# Minibinder variants against a PemK/MazF family toxin

The target is a type II toxin-antitoxin system PemK/MazF family toxin.

Target sequence: MYEFGEVINAEVQFTDTFETKIRPAVVLFEELGNIVIIGITSNLEMKGIPLTKKEGAIKDSVIKLNYIFTISEKMVKKSLFNLSKEKKKILFDEITKRLRIN

Starting binder: GESAFEAMVEKMAQKMSDEELEKMFERAAERRNYALLLLPGLVRAYVELNLEDPKGKPFSGGFSAKEYKKFAARLSRAARRAFEKMRRRRARQ

Predicted complex (target, then binder):
């Protein structure tokens, strides 16, 4: 069972050959065997929320607010760590800023 | 902030019918409004984040955790109905 702000490694399918690569991501929520995640990149020039090695990342990284997608729970390879409460609230606030009903 | 999120969600719960919520999700899907499509999960995450913290902020708008969970369920049902309706339209085309 995966929780909001849990950092995972997951297999993500990129090519027509059905090859996969393991990539880090942050869990947003789990629903009926599927997991909605937000991607992490080591490209520090991309906009997003910083995630540092001291916080648990392998490299200094950025949580990419525009890379949200759904994977099967079966594609999760490893749970790495949980974001701090402070970082979870920053992530939540940044996602909710994009809510525009009107 | 969190108080703006609470105010928005509570207003939606009080003022929008299930049919209006369904239409909202249809438009969000058509326009690729990903933040809005995440709303059911965001409401659930909000409750969990605040309930799991012994020093968490009280809900400022007066809704209980139970009321937020009920509204999250309404949102999830509306989203499912919107996506099923859209899927059936594509199958007929």
């Amino acid at each position: 069972m995966y929780e909001f702000g849990e950092v995972i490694n997951a297999e993500v399918q990129f090519t027509d050959t059905f090859e996969t690569k393991i990539r880090p991501a942050v869990v947003l929520f789990e629903e009926l065997g599927n997991i909605v995640i937000i991607g992490i990149t080591s490209n520090l020039e991309m906009k997003g929320i910083p995630l540092t090695k001291k916080e648990g990342a392998i490299k200094d990284s950025v949580i990419k607010l525009n890379y949200i997608f759904t994977i099967s729970e079966k594609m999760v390879k490893k749970s790495l760590f949980n974001l701090s409460k402070e970082k979870k609230k920053i992530l939540f606030d940044e996602i909710t800023k994009r809510l525009r009903i009107n | 902030g969190e108080s703006a999120f609470e105010a928005m969600v509570e207003k939606m719960a009080q003022k929008m019918s299930d049919e209006e919520l369904e239409k909202m999700f249809e438009r969000a899907a058509e326009r690729r409004n990903y933040a809005l499509l995440l709303l059911p999960g965001l409401v659930r995450a909000y409750v969990e984040l605040n309930l799991e913290d012994p020093k968490g902020k009280p809900f400022s708008g007066g809704f209980s955790a139970k009321e937020y969970k009920k509204f999250a369920a309404r949102l999830s049902r509306a989203a499912r109905r919107a996506f099923e309706k859209m899927r059936r339209r594509r199958a007929r085309q």

All structures and outcomes here are computed predictions, not experimental measurements.

## Helices and loop facing target K85 to L99

The first variant changes the starting binder by A45G, at a helix 3 alanine that rests against target F4 and F92. Predicted binding is much weaker, and no reliable bound arrangement emerges. Glycine removes a methyl group from between two aromatic rings and may also loosen the helix.

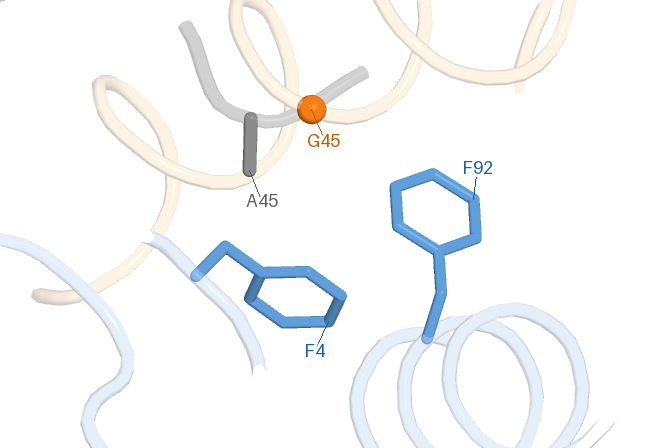
A45G beside target F4 and F92, with the old side chain gray, the new one orange and target residues blue. Each close-up shows one of several predicted models, with close polar atoms joined by dashes; only those that persist from model to model count as bonds in the text.

In F5M/R80K, the helix 1 phenylalanine lies against target F92, T96 and L99, while R80 in helix 4 only grazes target E31. The modelled interface deteriorates, and the binder's placement becomes uncertain. Flexible methionine may fill the nonpolar patch less well than a ring, although either change could be responsible.

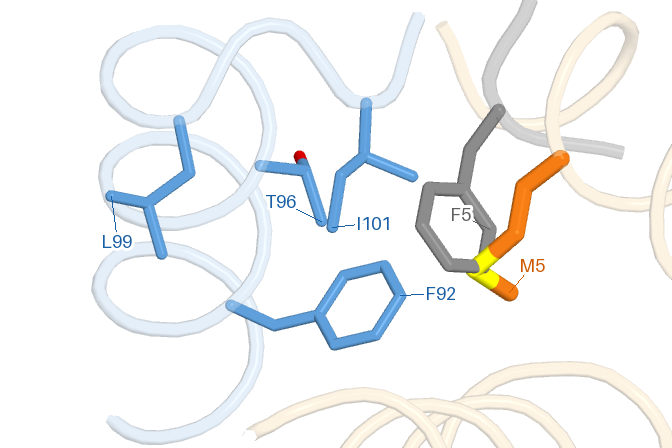
F5M with target F92, T96, L99 and I101.

A45H/L49G alters two helix 3 residues: the alanine on target F4 and F92, and a leucine lying along target K88 and K89. Predicted binding weakens, with no dependable docking. Histidine may crowd the rings, and glycine cannot cover the lysines' aliphatic stems, but the two effects cannot be separated.

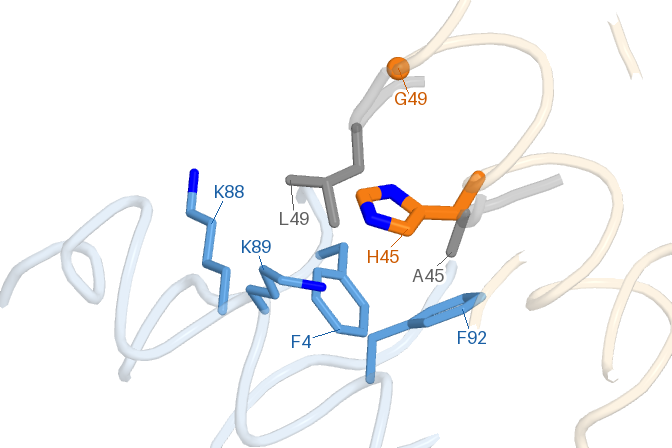
A45H/L49G with target F4, K88, K89 and F92.

F5K/L39A replaces the ring on target F92, T96 and L99, along with a helix 3 leucine that brushes target L99. The modelled interface deteriorates sharply and no longer has a well-defined geometry. A charge on this nonpolar patch is a plausible cause, though the lost leucine may contribute.

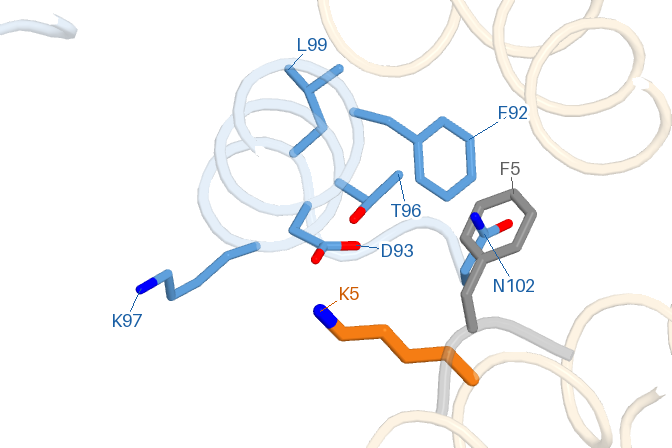
F5K with target F92, T96, L99 and neighboring residues.

Binder D53, in the loop after helix 3, forms a salt bridge with target K85. With D53I, predicted binding is weaker and the binding mode is unresolved. Isoleucine cannot pair with lysine, which suggests that this edge of the site favors an acidic partner.

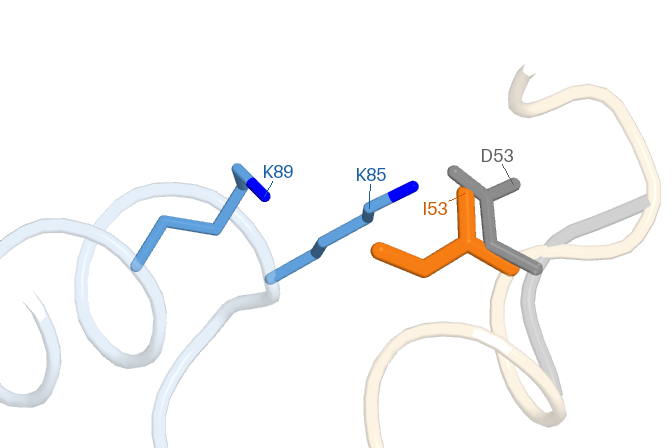
D53I laid onto the earlier design's pose, with target K85 and K89.

G56S changes a glycine in the same loop that has only marginal contact with target K85. The modelled interface improves, and this variant replaces the starting design as the running best. The serine makes no persistent contact with the target, so any benefit may come from restraining the loop.

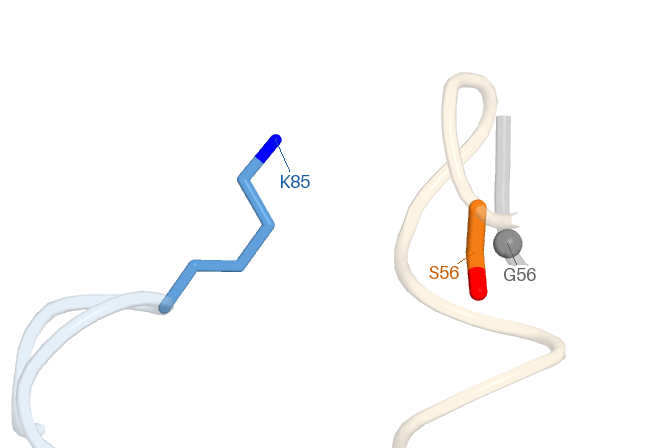
G56S near target K85.

M8W/R27N combines a change in helix 1, where the methionine touches target I101, with one in helix 2, away from the target. Predicted binding is far weaker than for the running best. Tryptophan still reaches target I101, but binder L36 loses that contact and binder N33 loses its hydrogen bond to the target R100 backbone. The bulky ring may displace the target's tail, though R27N could also matter.

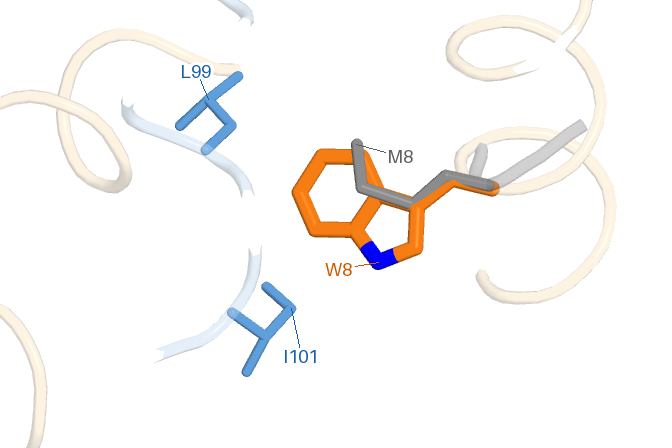
M8W with target L99 and I101.

F5L on its own swaps the ring on target F92, T96 and L99 for a branched aliphatic group. The modelled interface deteriorates. Leucine retains only target F92, and the binder's N33 and L36 again lose their links to target R100 and I101. Hydrophobicity alone seems insufficient here, and the ring's reach probably helps seat the target's tail.

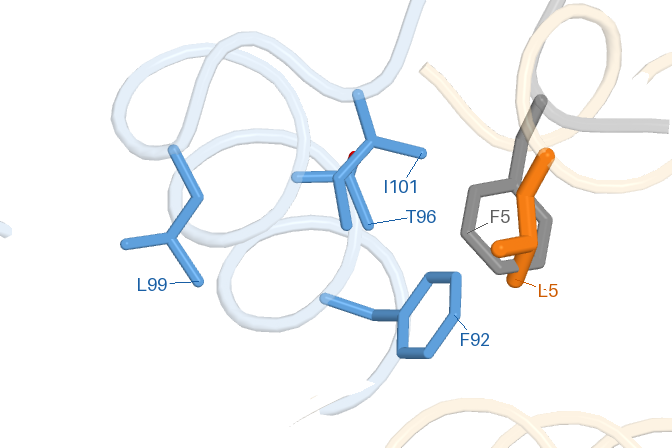
F5L with target F92, T96, L99 and I101.

## Helix 3 and the target's hydrophobic surface

Binder L42, midway along helix 3, sits against target F92, I95 and L99. L42Y makes predicted binding much weaker, leaving no trustworthy model of the complex. Tyrosine is probably too large for this space, and its hydroxyl is poorly suited to nonpolar surroundings.

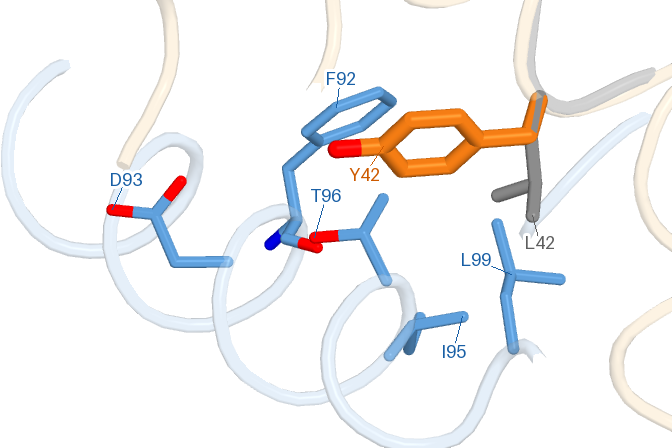
L42Y laid onto the earlier design's pose, with target F92, I95, L99 and neighbors.

L42Q puts an amide of similar size in place of the same leucine, against target F92, I95 and L99. Again the modelled interface deteriorates severely and the docking is uncertain. Burying an amide without hydrogen-bond partners is costly, so the position appears to need nonpolar character as well as fit.

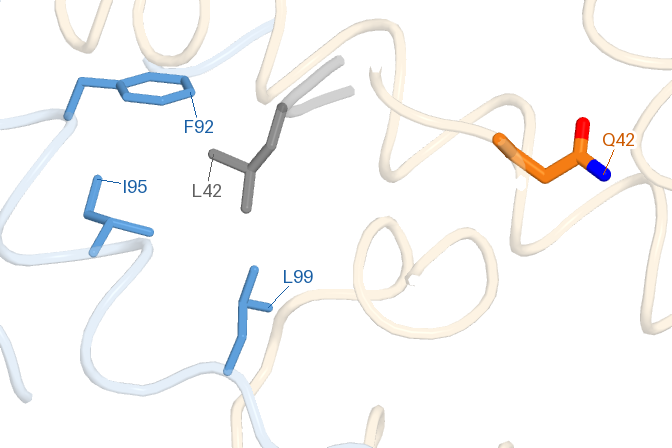
L42Q laid onto the earlier design's pose, with target F92, I95 and L99.

Y34H/A35L changes the start of helix 3, where the tyrosine has no lasting target contact and the alanine touches target R98 and L99. Predicted binding is stronger, and both changes join G56S in the running best. L35 lies against target R98, while H34 makes no stable contact. Elsewhere, binder L38 gains target V36, and binder E2 is no longer close to the like-charged target D93. Leucine may cover the arginine's stem better, but neither change is tested alone.

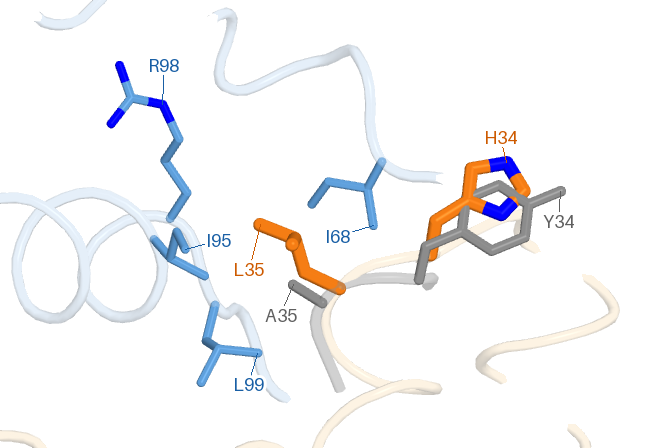
Y34H/A35L with target I68, I95, R98 and L99.

L36F/A45G alters a helix 3 leucine touching target I101 and the alanine that now touches target F4. The modelled interface deteriorates greatly, with no settled position for the binder. A45G was already damaging by itself, so this variant says little about phenylalanine at position 36.

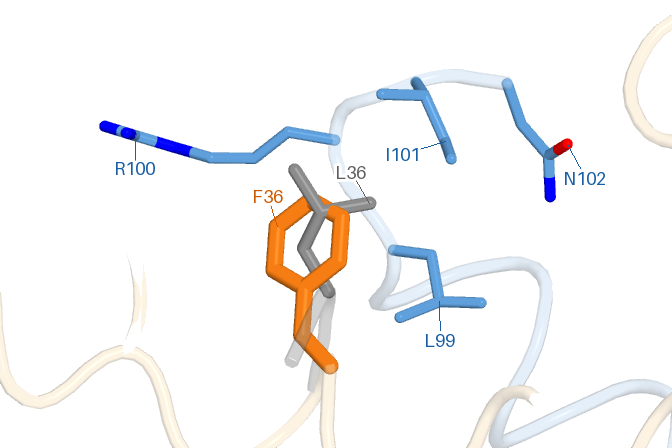
L36F with target L99, R100, I101 and N102.

L38A shortens a helix 3 side chain that contacts target F29, V36 and I68. Predicted binding becomes much stronger, and the change is carried into the running best. Alanine fits against target L28 and V36, binder H34 now reaches target I68 and F69, and binder M8 gains target L99. Binder L42 loses target L99, and binder R44 gives up its salt bridge to target E31 and hydrogen bond to the target E30 backbone. The smaller residue probably lets the helix settle closer to the target's strands, outweighing those losses.

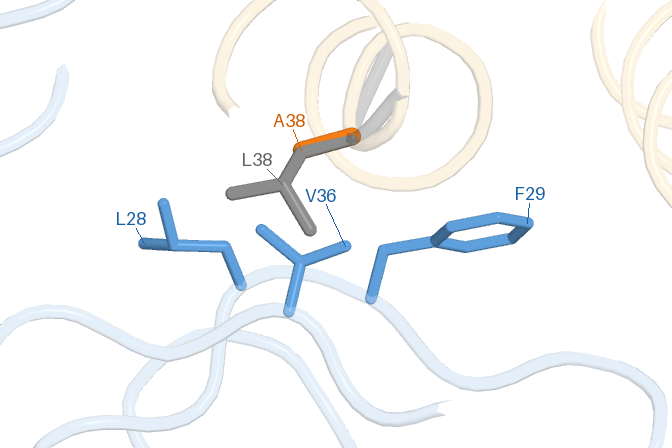
L38A with target L28, F29 and V36, the old binder laid onto the new pose.

## The rim of the site

A79V/E84L changes two helix 4 residues, which touch target F29 and L32, respectively. Predicted binding is essentially unchanged, and neither change is kept. Valine adds contact with target E31, and leucine stays on target L32. Extra hydrophobic bulk seems to offer little at this edge.

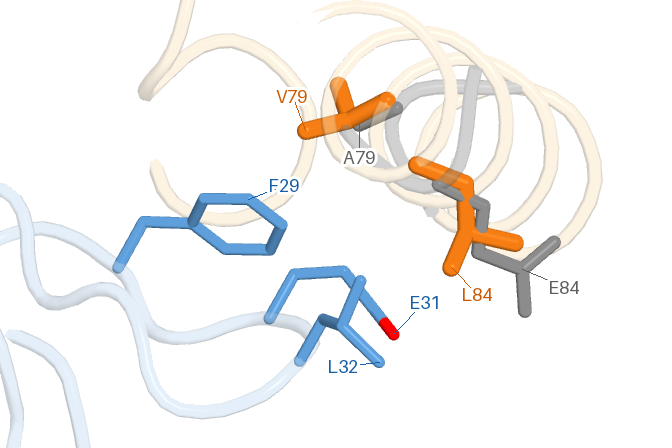
A79V/E84L with target F29, E31 and L32.

In N50Y/G62S, the helix 3 asparagine lightly touches target K89 and F92, and the loop glycine has no regular target contact. The modelled interface is about as good as before, so the running best stands. Tyrosine lies against both target residues and hydrogen-bonds to target D93. Binder S56 gains a hydrogen bond to target K89 and binder L42 gains target F92, but binder E48 loses its salt bridge with target K88. These gains and losses may cancel.

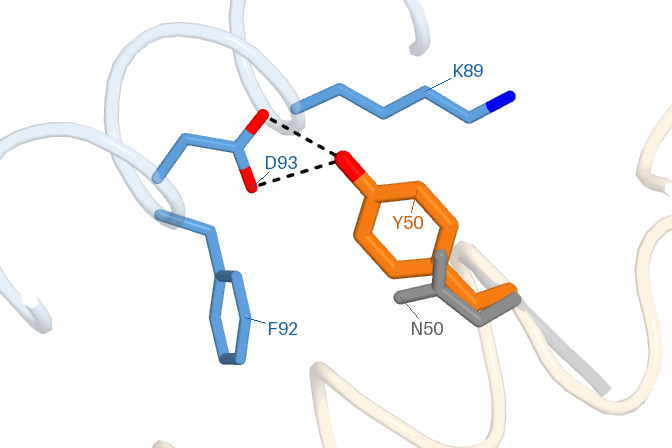
N50Y with target K89, F92 and D93.

N50Y/K69R pairs the same change beside target K89 and F92 with one at a helix 4 lysine away from the interface. Predicted binding again holds level, and the variant is set aside. The tyrosine repeats its contacts, and the salt bridge from binder E48 to target K88 again disappears. That trade therefore probably stems from N50Y.

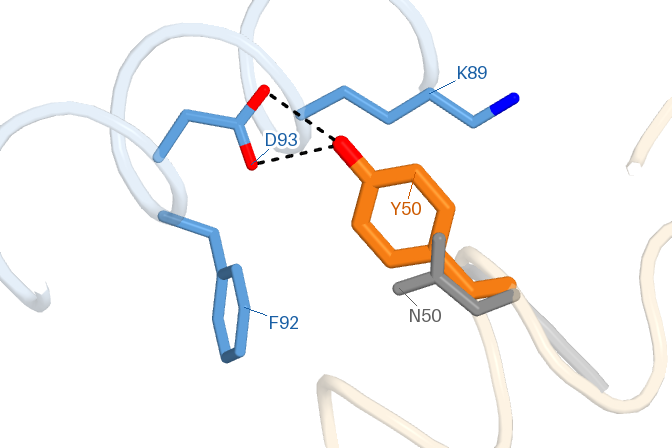
N50Y, from the variant with K69R, beside target K89, F92 and D93.

## Helices 3 and 4 across the site

L42A/R87E changes the central leucine, now against target F4 and I95, and a helix 4 arginine on target L32. The modelled interface deteriorates markedly. Alanine only skims target F92 and L99, and glutamate leaves the target. The binder also loses contacts from N33, L36 and A45 to target R100, L99 and F92, respectively. A cavity at position 42 would fit the earlier sensitivity there, although the charge reversal may share responsibility.

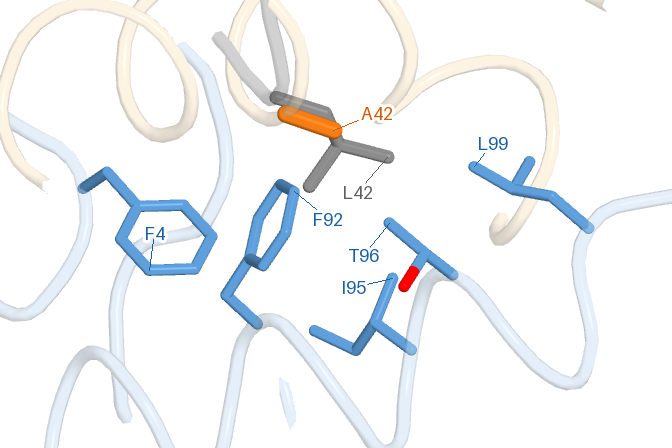
L42A with target F4, F92, I95, T96 and L99.

H34R/R80L replaces two residues with polar contacts. The histidine lies against target I68, F69 and T70 and hydrogen-bonds to the threonine's backbone and side chain, while the arginine touches target L32 and forms a salt bridge with target E31. Predicted binding is far weaker. R34 holds only target I68, including a backbone hydrogen bond, and L80 loses touch with the target. Binder A38 shifts from target L28 and V36 to F29. Either lost polar anchor could account for the decline.

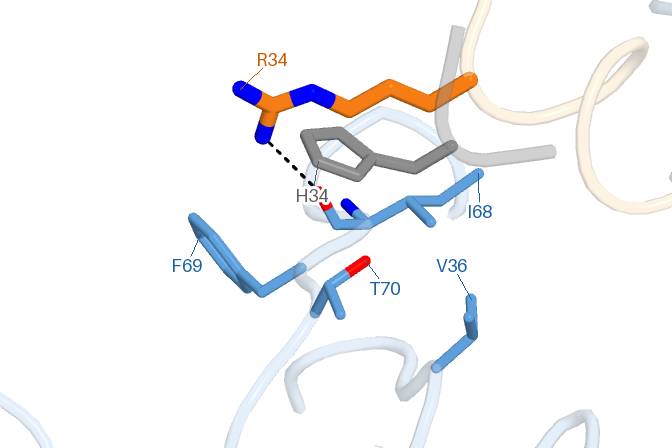
H34R with target V36, I68, F69 and T70.

A45N introduces an amide where the alanine meets target F4 and F92. The modelled interface deteriorates substantially. Asparagine keeps only target F4, and although binder L42 gains target F92, binder E2 again approaches the like-charged target D93. Together with the glycine and histidine variants, this suggests a site that suits a small, nonpolar, helix-forming residue.

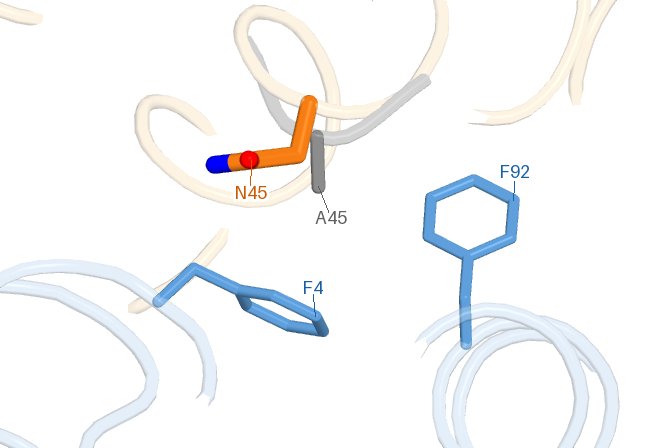
A45N with target F4 and F92.

## The complex as a whole

The overall best design carries Y34H/A35L/L38A/G56S. Its interface is modelled with confidence, and its predicted binding is much stronger than that of the starting binder.

Final binder: GESAFEAMVEKMAQKMSDEELEKMFERAAERRNHLLLALPGLVRAYVELNLEDPKSKPFSGGFSAKEYKKFAARLSRAARRAFEKMRRRRARQ

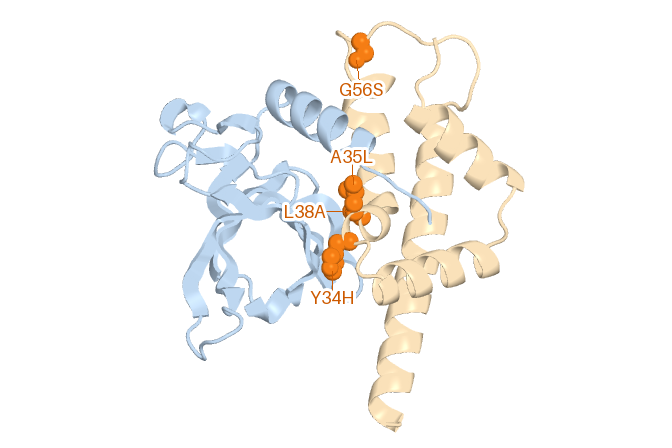
The final complex, with the target pale blue, the binder pale orange and side chains that differ from the start as orange spheres.

The predictions favor a closely fitted hydrophobic core on target F4, F92, I95 and L99, supplied by phenylalanine at binder position 5, leucine at 42 and alanine at 45. Binder M8, L35 and L36 extend this packing along target R98 to I101. Against the target's strands, position 38 does much better with alanine than with leucine, apparently making room for H34 to reach target I68 to T70.

Around this core, the favored design keeps binder N33 bonded to the target R100 backbone, H34 bonded to target T70, and R80 paired with target E31, though none of these contacts is tested in isolation. It also places acidic E48 and D53 by the target's lysines, with serine at loop position 56. The predictions argue against glycine or polar side chains in the core, a smaller residue at 5, a large ring at 42 and loss of the acid at 53, while added bulk at rim positions 50 and 79 brings no clear gain.